# Fitting a nanobody to a DUF2188 domain

How does a binder grip a surface where greasy side chains sit among negative charges? This site on a DUF2188 domain-containing protein, from Bacteria candidate phyla, pairs a strand with a helix carrying leucine, isoleucine and several glutamates. Burying hydrocarbon is generally favorable, but burying a carboxylate is costly unless it gains a polar partner.

All structures and outcomes here come from computation, not experiment.

Target sequence: MIPKQVWVSPNEDGWKVKSAGADRATAIVETKAEAVELAREIAMNKKAELIVQNSDGEIGWRNSYGSDTFPPRG

Starting nanobody: EVQLVESGGGLVQAGESLRLSCAASGSIDSIAYMGWYRQPPGKQREGVAAIFNTGNEMYAESVKGRFAISKANAKNTVYLQMNSLRPEDTAVYYCKVFRRLRSYWGQGTQVTVSS

Numbering is sequential along each chain and follows no antibody scheme. Each design is made from, and compared with, the best so far, called the current lead.

## CDR2 and the target's strand

With proline in place of its Asn53, does the binder hold the target more tightly or less? Less tightly, by prediction. Asn53 hydrogen-bonds to the backbone of the target's Ile28. Proline cannot donate a hydrogen bond and constrains the loop, which may explain why no reliable binding arrangement emerges.

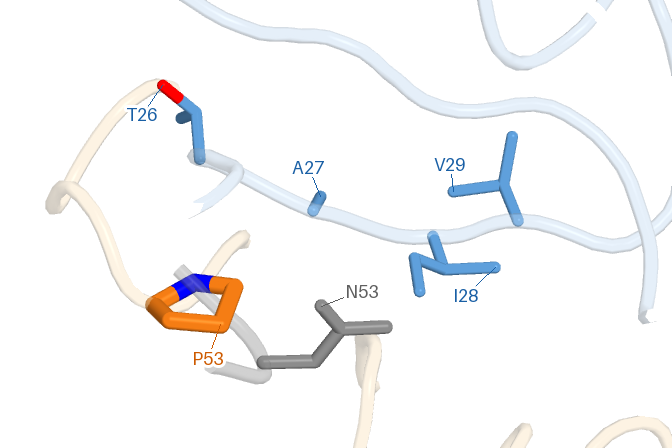
Proline in place of Asn53 near the target's Thr26 to Val29, with the old side chain gray, the new one orange and target residues blue. Each close-up shows one of several predicted models, with close polar atoms joined by dashes; the text goes by what most predictions agree on, which may be fewer bonds.

Which way does affinity move with leucine in place of Asn53? The prediction is downward, and the binder's position is again uncertain. Leucine is close to asparagine in size but has no amide, suggesting that filling the space cannot replace the bond to the target's backbone.

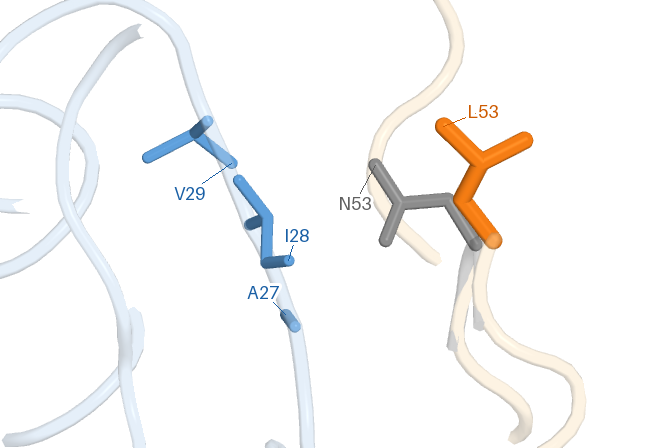
Leucine in place of Asn53, laid onto the earlier pose beside the target's Ala27, Ile28 and Val29.

## The CDR3 loop

What is the likely effect of aspartate in place of the binder's Ser103? A predicted gain, making this design the current lead. Neither residue keeps steady contact with the target, so the benefit may be indirect. Elsewhere, the binder's Ala32 now rests against the target's Leu38, and its Tyr59 backbone hydrogen-bonds to the target's Asn45, while its Asn56 loses a bond to the target's Ala25 backbone.

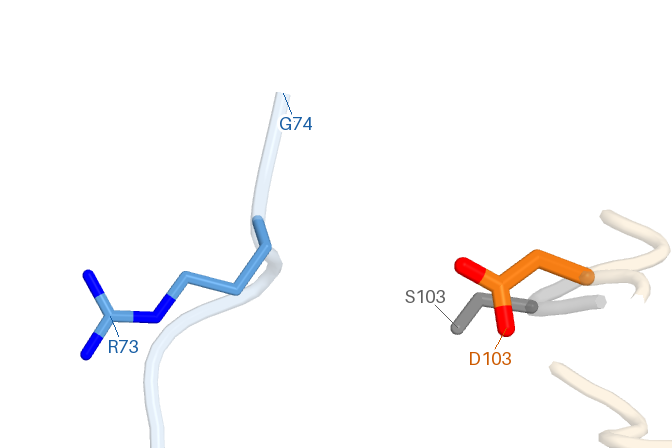
Aspartate in place of Ser103, with the target's Arg73 and Gly74.

Would you expect lysine in place of the binder's Leu101 to loosen its hold? Yes, the modelled hold is far looser. Leu101 lies against Ala33 and Glu34 of the target's helix, whereas the lysine design cannot be placed with confidence. Despite the nearby acids, this spot seems to favor nonpolar packing over positive charge.

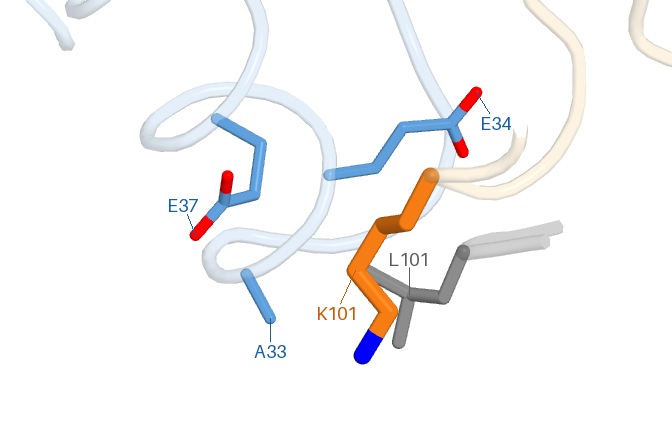
Lysine in place of Leu101, with the target's Ala33, Glu34 and Glu37.

## CDR2 between strand and helix

Is a design with tyrosine in place of the binder's Phe52 predicted to bind more strongly? No, it appears comparable, and the lead stays. Both rings cover the target's Thr26, Ala27 and Ile42, and tyrosine also reaches Leu38. The binder shifts, gaining contacts with the target's Ala25 and Glu37 but losing two with Asn45, so the changes may cancel.

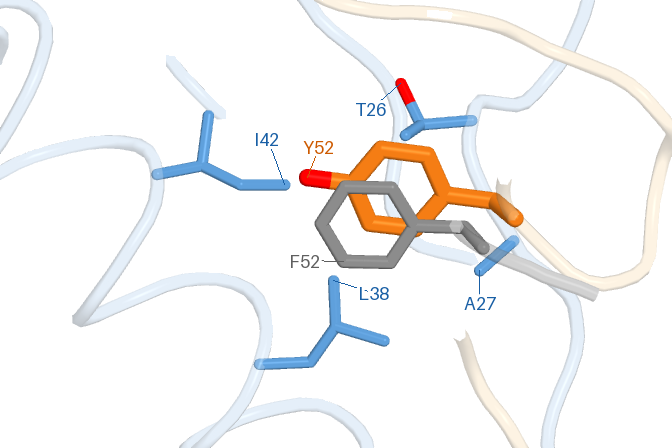
Tyrosine in place of Phe52, with the target's Thr26, Ala27, Leu38 and Ile42.

What does isoleucine in place of the binder's Met58 do to affinity? It reduces predicted affinity. Methionine touches the target's Ile42, Asn45 and Phe70, while the shorter, branched isoleucine keeps only Asn45, so reach probably matters. The binder's Asp103 gains a salt bridge to the target's Arg73, but that arginine also comes close to the binder's like-charged Lys96.

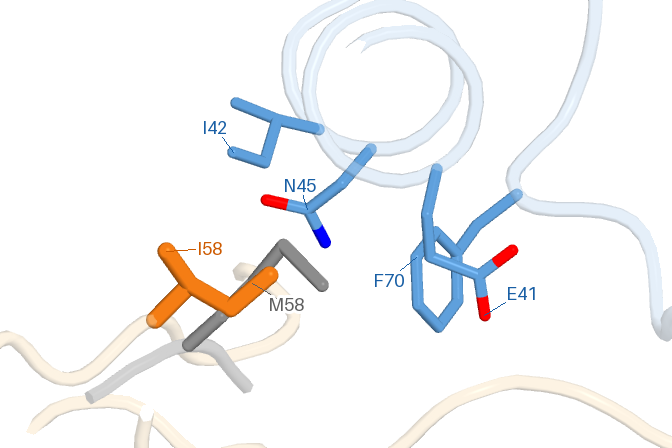
Isoleucine in place of Met58, with the target's Glu41, Ile42, Asn45 and Phe70.

Does arginine in place of the binder's Tyr59 leave it ahead of the current lead or behind? Behind, with weaker computed binding. Tyr59 bonds through its backbone to the target's Asn45, which arginine only grazes. A new bond from the binder's Thr54 to the target's Ala25 backbone apparently fails to compensate.

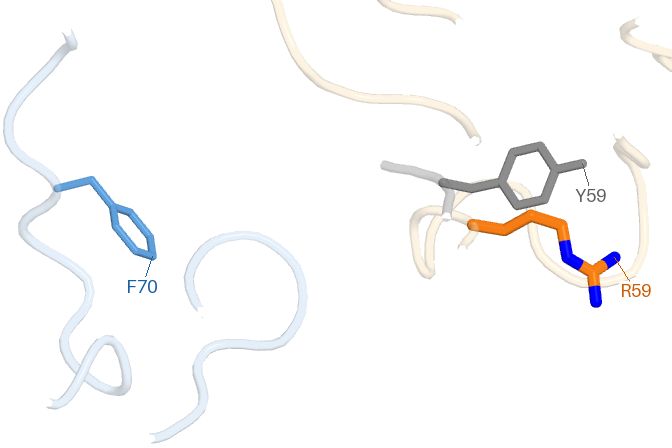
Arginine in place of Tyr59, with the target's Phe70.

Where does affinity go with aspartate in place of Tyr59? In the model it stays about level, leaving the lead unchanged. The backbone bond to the target's Asn45 survives, which suggests that the ring is dispensable.

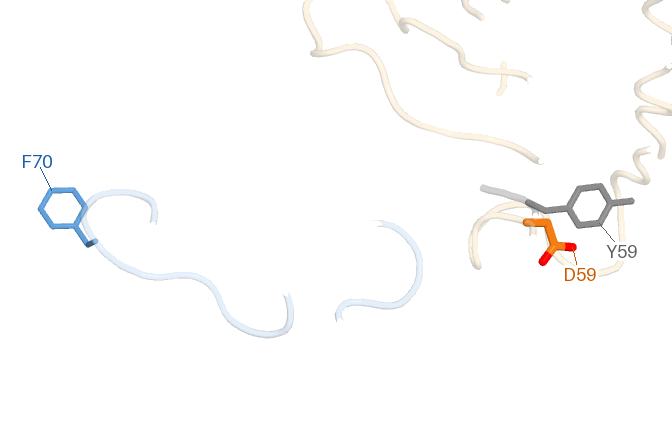
Aspartate in place of Tyr59, with the target's Phe70.

What is likely to follow from histidine in place of Tyr59? A predicted loss in binding. Histidine makes no lasting target contact, and although Thr54 again gains its bond, the binder's Lys96 and Phe98 lose contact with the target's Glu41 and Glu37, respectively. The side chain here may influence how the whole binder sits.

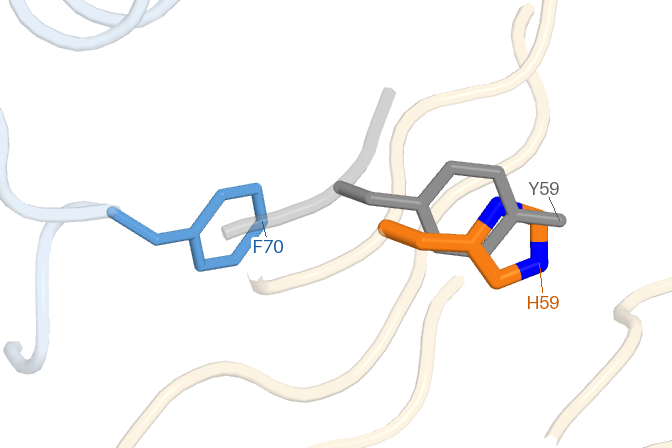
Histidine in place of Tyr59, with the target's Phe70.

## Around the target's Leu38, Ile28 and Glu41

Would leucine in place of the binder's Ala32, in CDR1, loosen the grip? Yes, greatly, according to the prediction. Alanine's methyl group sits against the target's Leu38, and the leucine design yields no dependable complex. There is probably too little room for the extra carbons.

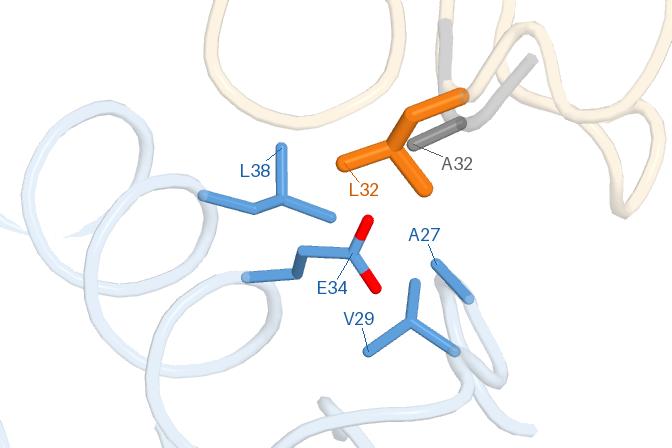
Leucine in place of Ala32, with the target's Ala27, Val29, Glu34 and Leu38.

Does methionine in place of the binder's Asn53 give stronger predicted binding? No, it appears far weaker, with no trustworthy pose. Methionine is flexible but, like proline and leucine, lacks the amide that can bond to the target's Ile28 backbone. That shared absence is the simplest explanation.

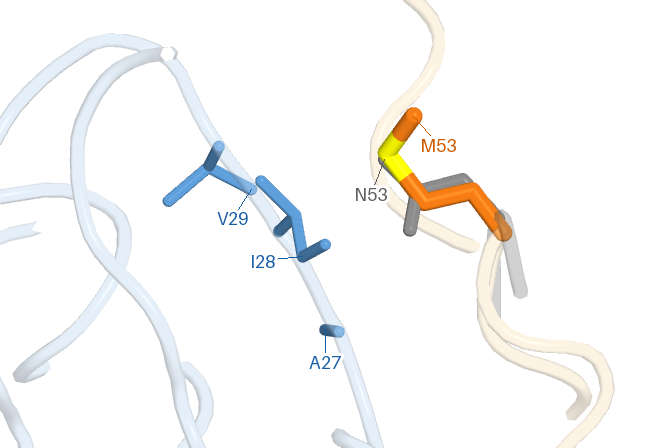
Methionine in place of Asn53, laid onto the earlier pose beside the target's Ala27, Ile28 and Val29.

What does arginine in place of the binder's Lys96, in CDR3, do to affinity? It raises predicted affinity, and this design becomes the current lead. Both residues form a salt bridge with the target's Glu41, but arginine's flat guanidinium may fit the carboxylate better. The contacts alone do not explain the gain: the binder's Ala32 leaves the target's Leu38, its Tyr33 loses a hydrogen bond to Glu41, and its Arg100 loses a salt bridge to Glu30.

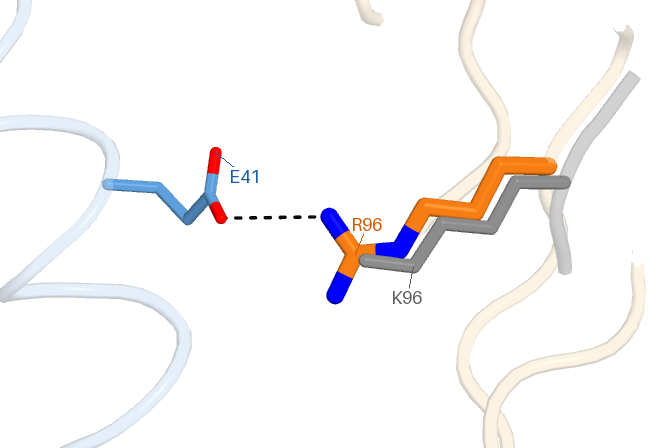
Arginine in place of Lys96, with the target's Glu41.

Does threonine in place of the binder's Phe52 help or hurt? It hurts predicted binding badly, and the complex becomes uncertain. Phenylalanine spans the target's Thr26, Ala27, Leu38 and Ile42. Since tyrosine is tolerated, threonine is probably too small to bridge strand and helix.

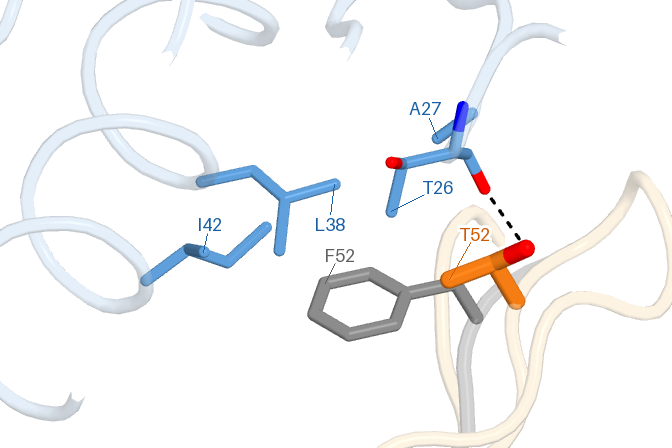
Threonine in place of Phe52, with the target's Thr26, Ala27, Leu38 and Ile42.

Which direction does affinity take with asparagine in place of the binder's Phe98, in CDR3? Steeply downward, in the model. The ring lies along the target's Glu34, Glu37 and Leu38, and asparagine holds none of them steadily. New contacts from the binder's Thr54 to the target's Arg24 and Ala25 seem a poor substitute for that broad nonpolar face.

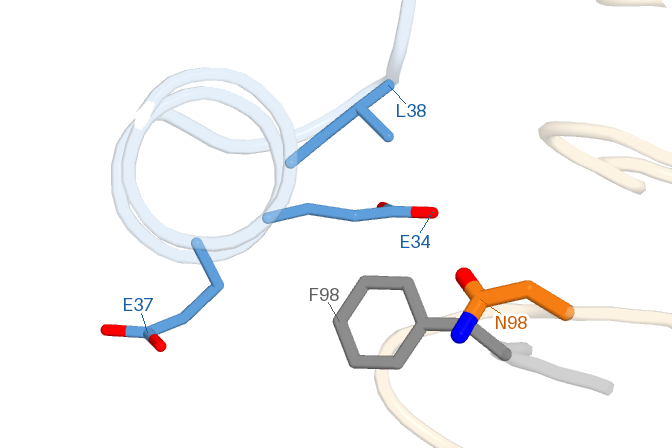
Asparagine in place of Phe98, with the target's Glu34, Glu37 and Leu38.

What is the likely effect of glutamine in place of the binder's Tyr33, in CDR1? A large predicted gain, and a new current lead. In the preceding lead, tyrosine only leans on the target's Leu38. Glutamine keeps that contact and also hydrogen-bonds to Glu41, perhaps because its slimmer, flexible side chain fits better alongside the binder's Arg96.

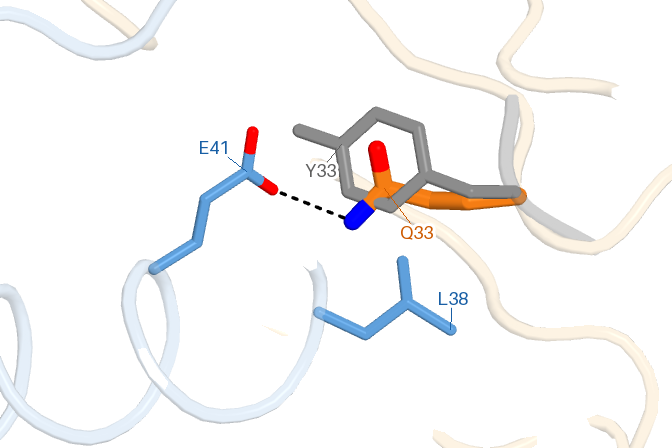
Glutamine in place of Tyr33, with the target's Leu38 and Glu41.

## The rim of the interface

Would you expect phenylalanine in place of the binder's Tyr59 to loosen the hold? No, the computed hold is about the same, and the lead stands. The backbone bond to the target's Asn45 persists. Across the mutations here, predicted binding holds when that bond holds, though the contacts do not reveal why only some side chains preserve it.

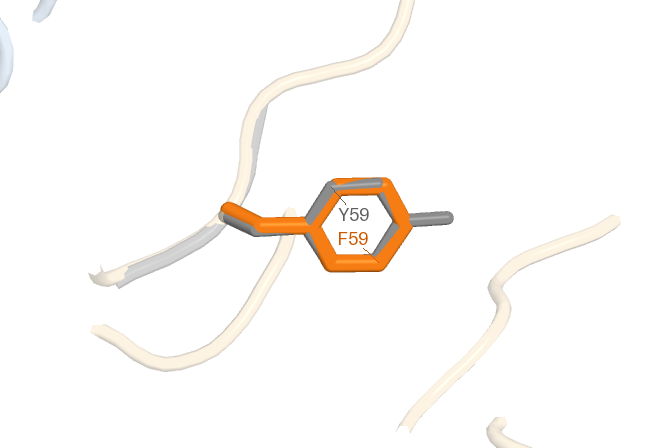
Phenylalanine in place of Tyr59, with no target residue close enough to draw.

Is binding predicted to strengthen with histidine in place of the binder's Ser30, in CDR1? No, it appears comparable, so the mutation is not kept. Serine hardly reaches the target's Glu30, while histidine rests against it and forms a hydrogen bond. That bond may add little because it must compete with water.

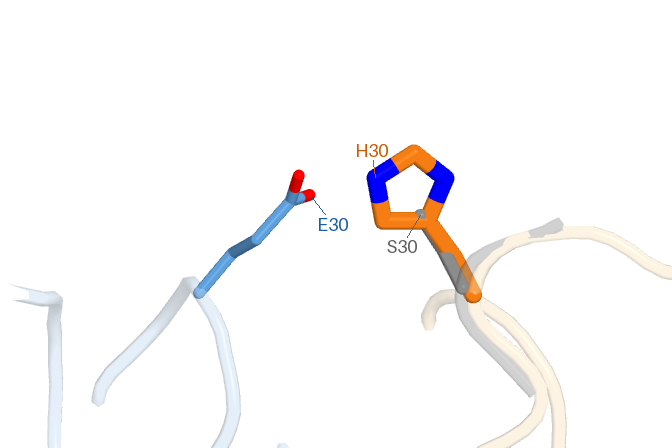
Histidine in place of Ser30, with the target's Glu30.

## What this target wants

The best design carries glutamine in place of Tyr33, arginine in place of Lys96 and aspartate in place of Ser103. It is predicted to bind far better than the starting nanobody, with a confidently modelled interface.

Final sequence: EVQLVESGGGLVQAGESLRLSCAASGSIDSIAQMGWYRQPPGKQREGVAAIFNTGNEMYAESVKGRFAISKANAKNTVYLQMNSLRPEDTAVYYCRVFRRLRDYWGQGTQVTVSS

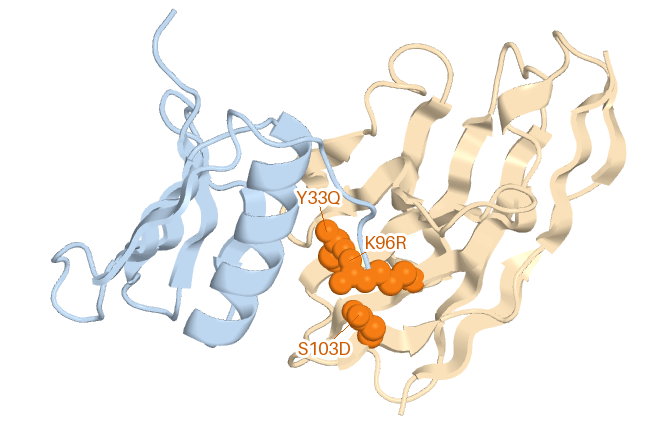
The whole final complex, with the target pale blue, the binder pale orange and the mutated side chains as orange spheres.

The predictions favor surrounding the target's Glu41 with polar partners: the binder's Arg96, Gln33 and framework Tyr37. They favor nonpolar cover nearby, with an aromatic ring at binder position 52 between strand and helix, Phe98 and Leu101 along the helix, and the long Met58 reaching the target's Ile42.

Backbone hydrogen bonds complete the modelled grip. The binder's Asn53 and Thr54 bond to the target's strand, and its position 59 backbone bonds to Asn45, with tyrosine, phenylalanine or aspartate as the side chain. The binder's Asp103 is also favored, though it has no steady contact to explain why.

On the binder, the predictions argue against nonpolar replacements for Asn53, bulk at 32, small polar residues at 52 or 98, isoleucine at 58, lysine at 101, and arginine or histidine at 59. Even on this acidic surface, positive charge appears useful only where it is well placed.